# Fitting an antibody to a polar helical surface

A helical surface rich in glutamate, lysine and glutamine is awkward to bind. Its side chains are flexible and well hydrated, so a binder has to pack against their short hydrocarbon stretches while leaving their polar tips paired or in water. That is the problem posed by this site on a coiled coil domain-containing protein from Gammaproteobacteria.

Target sequence: MSKSRDQMVAAIKAQLDETNEMLDDLEKKASKASSDAQAKYEEQIAKLQKQSEEVQTKLTEMAKAGEESWRELLAEAEKMRDAFIHSINYFRSQL

Starting antibody Fv: VH: EVQLVESGGGLVQPGGSLRLSCAASGYTIEYYWSNWVRQAPGKGLEWVGMILALLDFKRYNQKFKDRFTISVDKSKNTLYLQMNSLRAEDTAVYYCARSHVDPSNNSFDYWGQGTLVTVSS VL: DIQMTQSPSSLSASVGDRVTITCRASKTVSSYLAWYQQKPGKAPKLLIYSASSLQSGVPSRFSGSGSGTDFTLTISSLQPEDFATYYCQQYLVYPYTFGQGTKVEIK

Folding the sequences together gives this model.
Amino acid sequence: MSKSRDQMVAAIKAQLDETNEMLDDLEKKASKASSDAQAKYEEQIAKLQKQSEEVQTKLTEMAKAGEESWRELLAEAEKMRDAFIHSINYFRSQL
Amino acid sequence: EVQLVESGGGLVQPGGSLRLSCAASGYTIEYYWSNWVRQAPGKGLEWVGMILALLDFKRYNQKFKDRFTISVDKSKNTLYLQMNSLRAEDTAVYYCARSHVDPSNNSFDYWGQGTLVTVSS
Amino acid sequence: DIQMTQSPSSLSASVGDRVTITCRASKTVSSYLAWYQQKPGKAPKLLIYSASSLQSGVPSRFSGSGSGTDFTLTISSLQPEDFATYYCQQYLVYPYTFGQGTKVEIK
Repeated sequence: MSKSRDQMVAAIKAQLDETNEMLDDLEKKASKASSDAQAKYEEQIAKLQKQSEEVQTKLTEMAKAGEESWRELLAEAEKMRDAFIHSINYFRSQL
Repeated sequence: EVQLVESGGGLVQPGGSLRLSCAASGYTIEYYWSNWVRQAPGKGLEWVGMILALLDFKRYNQKFKDRFTISVDKSKNTLYLQMNSLRAEDTAVYYCARSHVDPSNNSFDYWGQGTLVTVSS
Repeated sequence: DIQMTQSPSSLSASVGDRVTITCRASKTVSSYLAWYQQKPGKAPKLLIYSASSLQSGVPSRFSGSGSGTDFTLTISSLQPEDFATYYCQQYLVYPYTFGQGTKVEIK
């Protein structure tokens, strides 16, 4: 009982958009941090931005994939999304 | 064959607006990052921003964010740069460039030939 | 913003010479580093991506090395068509930034 590829891409995209808004808020907070902390936060934000790009890459691969191959990519996309969300929440706990 | 063709450059007065186009062929534009890069006469390269149209994800060099807007028309396979409140320092050749979505290979593998924007009284 | 500083700004060389151009980032960019060649009146052309990976169709006399903050483009035996300006570019952190360029001229 699989959802269509487009439905699954849209669902993961919605979660990615929500998480990217959290990242944008963290970028704003980090820019207001003390000078001692800013370099550390900038490095962590760059890593989070690359994790977001990794999820976007996987979603793009799913959207391009044929019917049989996109389901294999779905599991990877869900793992990457979950890792990105976890990384965001961990970074928030450090502020 | 992958090809990118910019158009829409020209002479414009300070404070004016201009919309640049980049027609893509040989690939589906929405599946790749589409970048704008500019080069002032005799100067180096400056990244303006990018869009991944599939996901409507945009990133701008903050220097331009309040005056420049990047968009894609998927049905025309065409990238756009809307430039408002133009200044003399915006005078440059504007290039569009493609990059893969894979972050390890985000380099700009195909470029258009550029279109010249001149901002002058 | 990450500043990318190339050295030298220009150099003169003869056909057959080994040419080395360096690029230093103000903060680590890991291996998210590309090299481009630009001839007058032309768009840049990608040579090297991921610091050391040769782009398809680029001659093997071009090579890249380094990681972190210090990177090198090497042309093992300069050819007449290699006289151009070379740019490094980081793509780890927004905004993506380029070095100021290195012009390679005929001696």

Residues are numbered sequentially along each chain, without an antibody numbering scheme. Both the structures and the effects of each mutation are inferred from computational predictions, and none is measured.

## The light-chain L3 and heavy-chain H2 loops

Round 1 makes light-chain V93->S, which is predicted to be beneficial. Valine and serine both only graze target A46, so the contacts do not explain the gain, though a small polar group may suit a lightly buried position. The serine is carried forward.

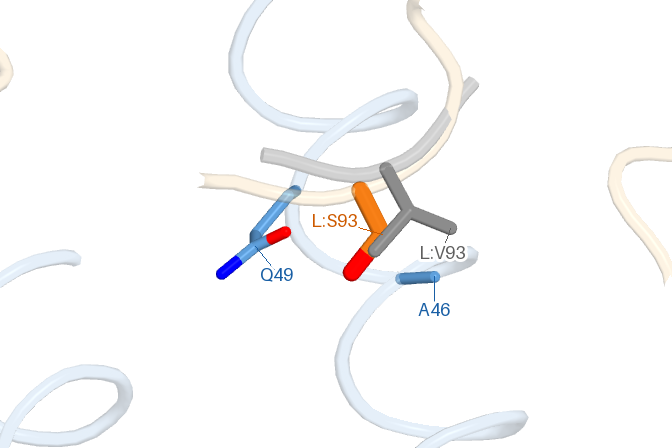
Light-chain V93->S beside target A46 and Q49, with the old side chain gray, the new one orange and target residues blue. The close-ups each come from a single predicted structure, whose polar contacts are dashed; the text follows the consensus of the predictions, so the two can differ.

In round 2, heavy-chain L52->Q is strongly disfavored by the calculation. The leucine rests against target Q56, whereas the glutamine variant has no reliable placement on the target. Pairing two amides may look attractive, but Q56 probably benefits more from a nonpolar surface to lie on. Leucine stays.

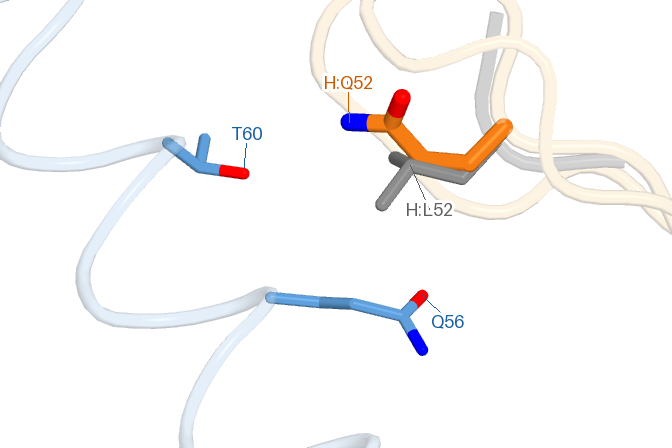
Heavy-chain L52->Q, superimposed on the earlier pose, with target Q56 and T60.

Round 3 tries light-chain L92->D, and predicted affinity is much lower. Leucine lies against target K50, and with aspartate the complex is no longer modelled with confidence. Lysine offers a run of methylenes as well as a charge, and a possible salt bridge seems a poor substitute for covering them. The mutation is dropped.

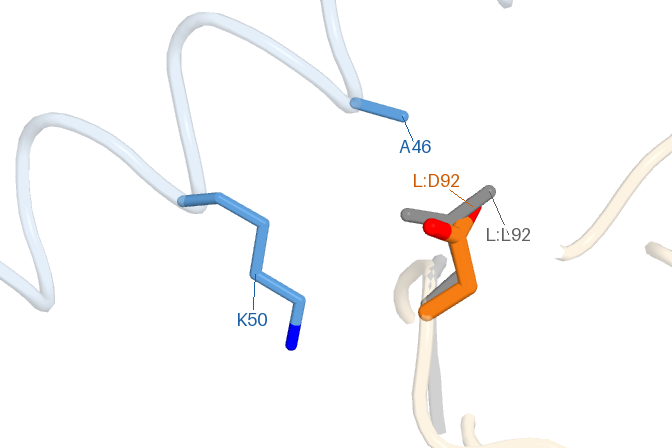
Light-chain L92->D, overlaid on the earlier pose, with target A46 and K50.

Round 4 combines light-chain Y91->F and L92->R, a pair predicted to be strongly deleterious and not kept. Both original residues meet target K50, Y91 through a backbone hydrogen bond and L92 through packing. The variant gives no trustworthy pose. Phenylalanine could in principle keep a backbone bond, which casts suspicion on placing arginine near a lysine, but the two effects cannot be separated.

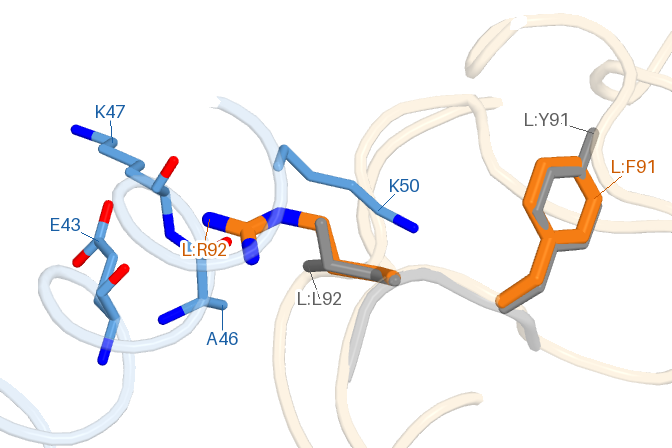
Light-chain Y91->F and L92->R, placed on the earlier pose, with target E43, A46, K47 and K50.

## The heavy-chain loops and their light-chain neighbors

With heavy-chain M50->A and P103->K in round 5, predicted affinity falls sharply. M50 only brushes target E53 and P103 sits against target E54, while their replacements cannot be located reliably. Lysine might seem suited to these acids, but losing proline may loosen H3, and alanine may leave a cavity beneath H2. Neither is retained.

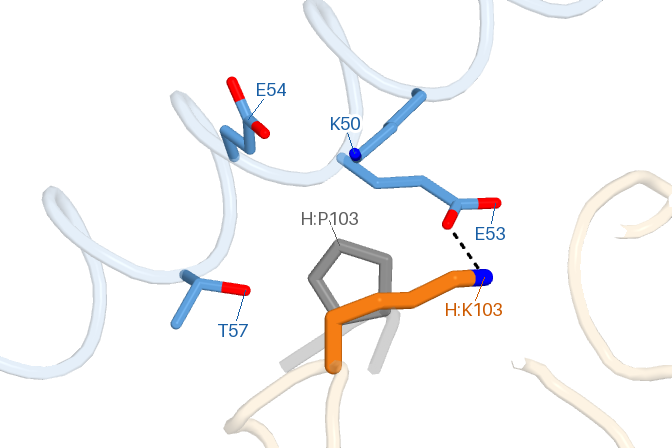
Heavy-chain P103->K with target K50, E53, E54 and T57.

Round 6 introduces heavy-chain L54->M and R59->N, which the calculation heavily disfavors. In the best design so far, L54 covers target T60 and A63, and R59 forms a salt bridge with target D24. The variant's docking is uncertain, and it is discarded. Short, neutral asparagine cannot reproduce that ion pair, a plausible cost, although the more flexible methionine may contribute.

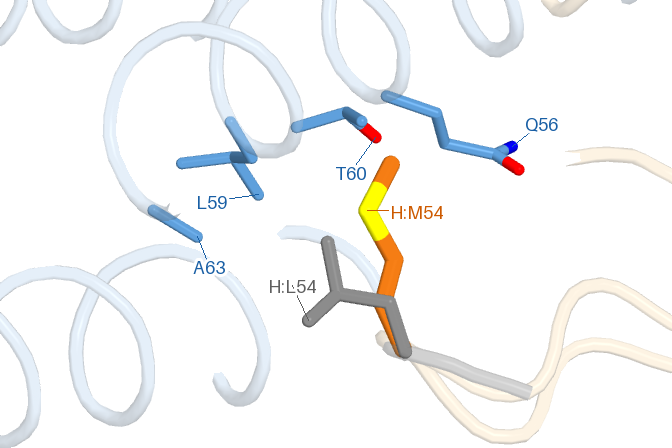
Heavy-chain L54->M, superimposed on the earlier pose, with target Q56, L59, T60 and A63.

Round 7 pairs heavy-chain V101->L with light-chain Y94->F, and predicted affinity is far lower. Leucine keeps valine's backbone hydrogen bond and packing with target T57 and also reaches T60. Phenylalanine still lies against target Q49 but loses the tyrosine's hydrogen bond to E53. Depriving a carboxylate of its partner is the likeliest penalty, though it is not tested alone. Both mutations are dropped.

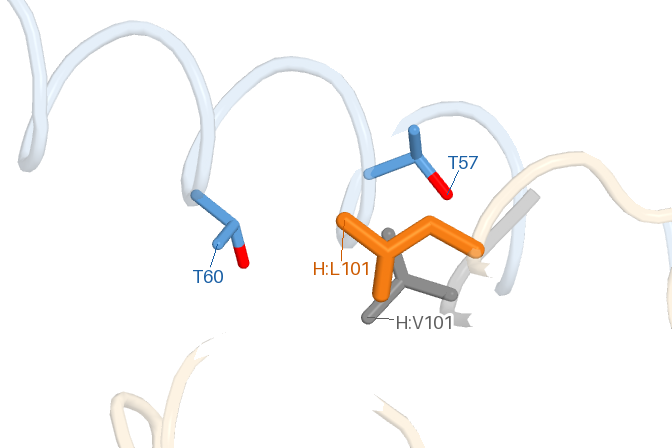
Heavy-chain V101->L with target T57 and T60.

In round 8, heavy-chain L54->F, D56->K and F57->W are together predicted to be deleterious. F54 keeps the leucine's contacts with target T60 and A63 and adds V9. W57 meets target Q56 as phenylalanine does, and heavy-chain position 56 has no persistent target contact in either form. The contacts leave the loss unexplained, though the charge reversal or the bulky indole could unsettle H2. The set is not kept.

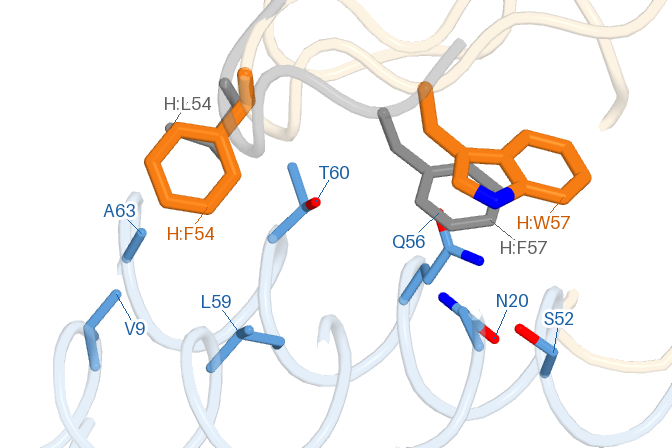
Heavy-chain L54->F and F57->W with target residues including V9, Q56, T60 and A63.

Round 9 brings heavy-chain Y31->W and D102->Y together with light-chain L92->W, and is strongly disfavored. The antibody adopts a different pose. Heavy-chain position 31 leaves target T60 and K64 for K3, and light-chain position 92 moves from target K50 to E53. Where heavy-chain D102 grazes target T57, the tyrosine lies against R5, D6, V9 and A63 and hydrogen-bonds to D6. These new contacts come at the expense of the original arrangement, which may not accommodate so much bulk. The best design so far stands.

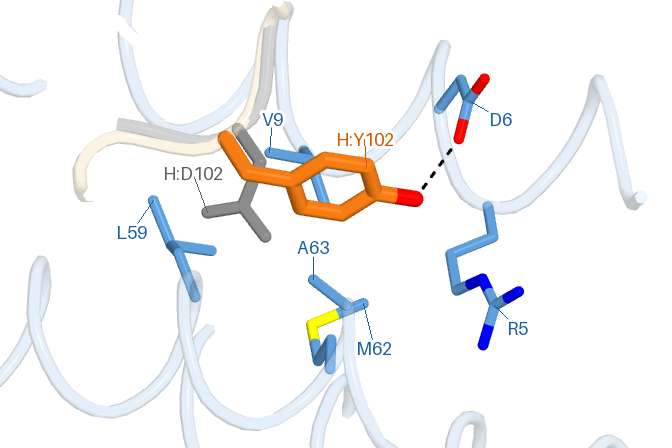
Heavy-chain D102->Y, with the old binder overlaid on the new pose, near target R5, D6, V9 and A63.

Round 10 makes heavy-chain F57->L, and predicted affinity drops steeply. The phenyl ring lies against target Q56, and the leucine variant yields no dependable complex. Hydrophobicity alone is apparently insufficient here, and the ring's reach or flat face probably matters. Phenylalanine stays.

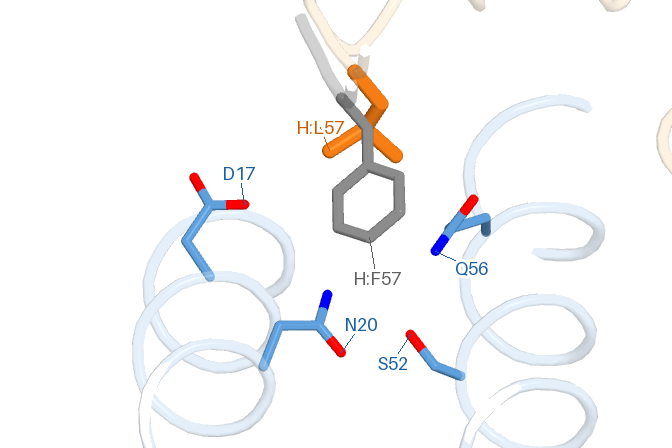
Heavy-chain F57->L with target D17, N20, S52 and Q56.

Round 11 combines heavy-chain L54->F and V101->I, and the calculation favors the pair. F54 again extends the leucine's contacts with target T60 and A63 to V9. I101 only skims target T57 and E61, giving up valine's backbone hydrogen bond to T57. Better coverage of a small nonpolar patch is an appealing explanation, but the same ring appears in the disfavored round 8, so its companions matter and it cannot take sole credit. Both mutations are carried forward.

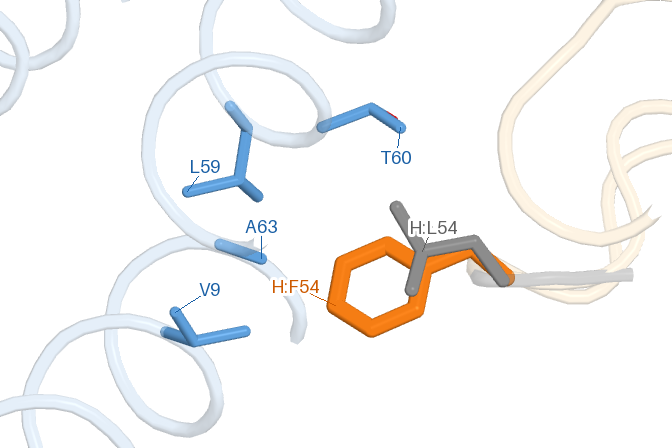
Heavy-chain L54->F with target V9, L59, T60 and A63.

## The H1 and L1 edges and the loops between them

Round 12 makes heavy-chain Y32->D and L55->I with light-chain S93->N, and predicted affinity is lower. D32 loses the tyrosine's faint contact with target K64, I55 keeps the leucine's contacts with target K13, Q56 and L59, and N93 sits more closely against target A46.

Elsewhere, heavy-chain L52 and F54 gain packing with target T60 and L59, respectively. However, heavy-chain R59 loses its salt bridge to target D24, heavy-chain P103 leaves target T57, and light-chain Y96 loses its hydrogen bond to target K50. The added packing seems not to repay these losses, and the set is dropped.

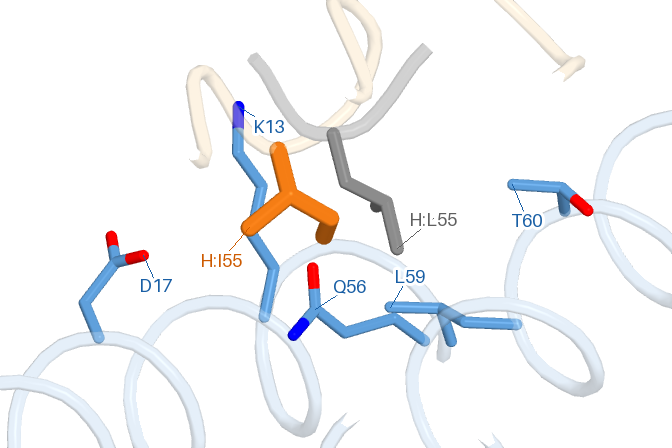
Heavy-chain L55->I with target K13, D17, Q56, L59 and T60.

In round 13, heavy-chain N105->D with light-chain S30->R and L92->F is predicted to be highly deleterious. Of the original residues, only L92 steadily touches the target, at A46 in the best design so far. The variant's placement is too uncertain to read new contacts or single out a cause, and it is set aside.

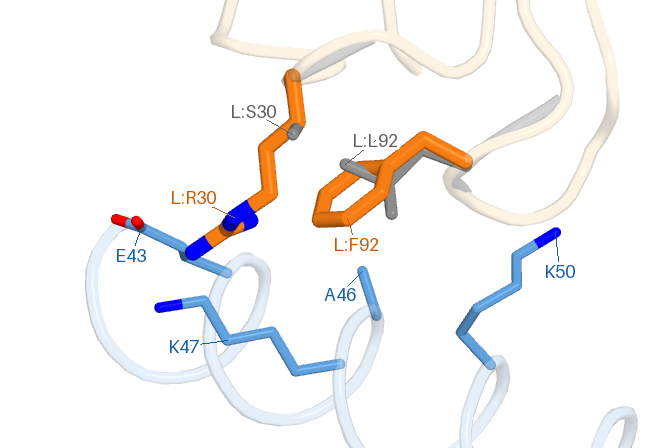
Light-chain L92->F and S30->R, overlaid on the earlier pose, with target E43, A46, K47 and K50.

Round 14 tries heavy-chain Y31->E, L52->G and F57->W, giving much lower predicted affinity. E31 keeps contact with target K64 and adds a salt bridge to it, but loses T60. W57 spreads from target Q56 to N20 and S52, while G52 retains almost none of the leucine's contact with Q56. As in round 2, removing that leucine may be costly, and an exposed ion pair often yields little in return. None of these is kept.

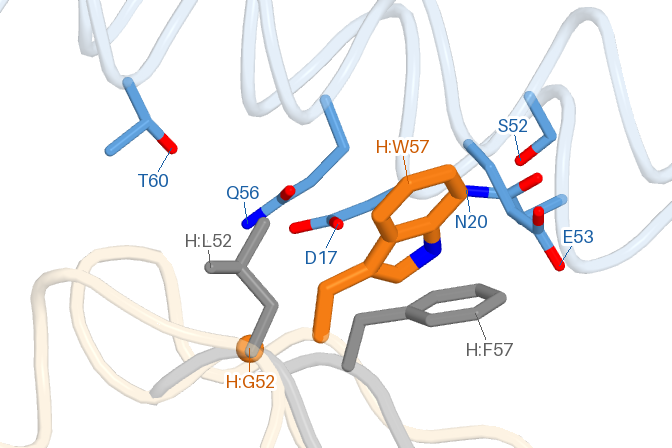
Heavy-chain F57->W and L52->G with target residues including N20, S52, Q56 and T60.

Round 15 combines heavy-chain N105->D with light-chain L92->F and Y96->H, and predicted affinity is higher. Where leucine meets target A46, F92 lies across E43, A46, K47 and K50. H96 only brushes target K50 and E53, surrendering the tyrosine's hydrogen bonds to both. Heavy-chain position 105 still has no steady partner, and heavy-chain P103 loses its packing with target T57.

The broader aromatic contact may outweigh these losses. Since round 13 shares two of the mutations, the difference lies in omitting light-chain S30->R, adding Y96->H, or both. All three mutations are kept.

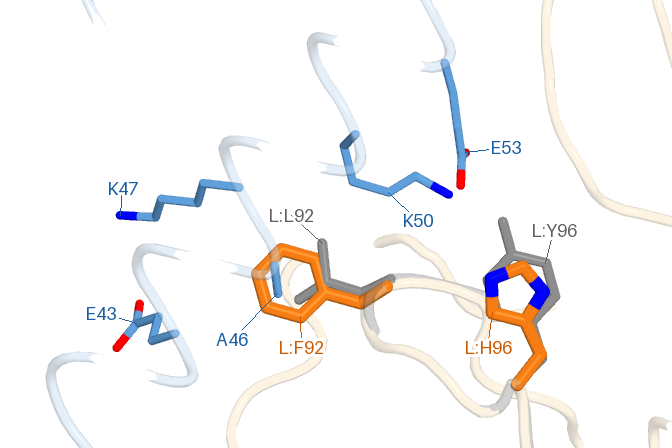
Light-chain L92->F and Y96->H with target E43, A46, K47, K50 and E53.

## The whole interface

The best design overall comes from round 15. It carries heavy-chain L54->F, V101->I and N105->D, and light-chain L92->F, V93->S and Y96->H. Its interface is confidently modelled, and its predicted affinity is far higher than at the start.

Final design: VH: EVQLVESGGGLVQPGGSLRLSCAASGYTIEYYWSNWVRQAPGKGLEWVGMILAFLDFKRYNQKFKDRFTISVDKSKNTLYLQMNSLRAEDTAVYYCARSHIDPSDNSFDYWGQGTLVTVSS VL: DIQMTQSPSSLSASVGDRVTITCRASKTVSSYLAWYQQKPGKAPKLLIYSASSLQSGVPSRFSGSGSGTDFTLTISSLQPEDFATYYCQQYFSYPHTFGQGTKVEIK

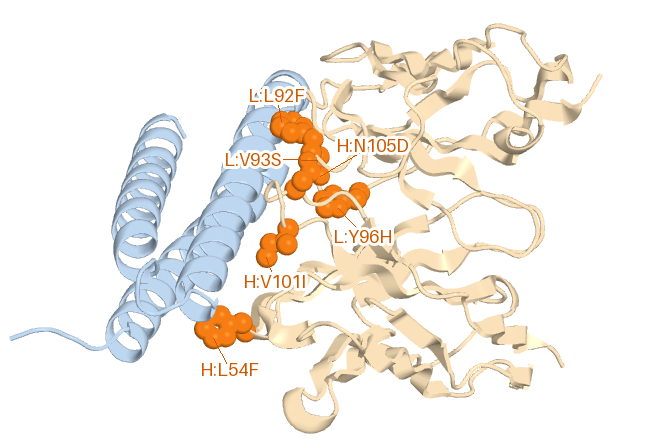
The whole final complex, with the target pale blue, the binder pale orange and side chains that differ from the start as orange spheres.

The predictions favor aromatic and aliphatic side chains laid along the target's helices. On the heavy chain, that means L52, L55 and an aromatic F57 around target Q56, F54 over target V9, T60 and A63, and Y31 against target T60 and K64. On the light chain, it means Y32 and F92 against target K50, with a small serine at position 93.

The favored design also has specific polar partners. Heavy-chain R59 and light-chain K27 form salt bridges with target D24 and E42, respectively. Light-chain Y94 and heavy-chain N106 hydrogen-bond to target E53, heavy-chain W33 to target T57, heavy-chain Y32 to target K64, and the light-chain Y91 backbone to target K50.

Single mutations argue most clearly against a polar residue at heavy-chain 52, loss of the ring at heavy-chain 57, and an acid at light-chain 92. Combined mutations suggest, less firmly, keeping heavy-chain R59 and P103 and the light-chain Y94 hydroxyl, and avoiding extra tryptophans. Although this surface is highly charged, the predictions do not favor trading established packing for a complementary charge.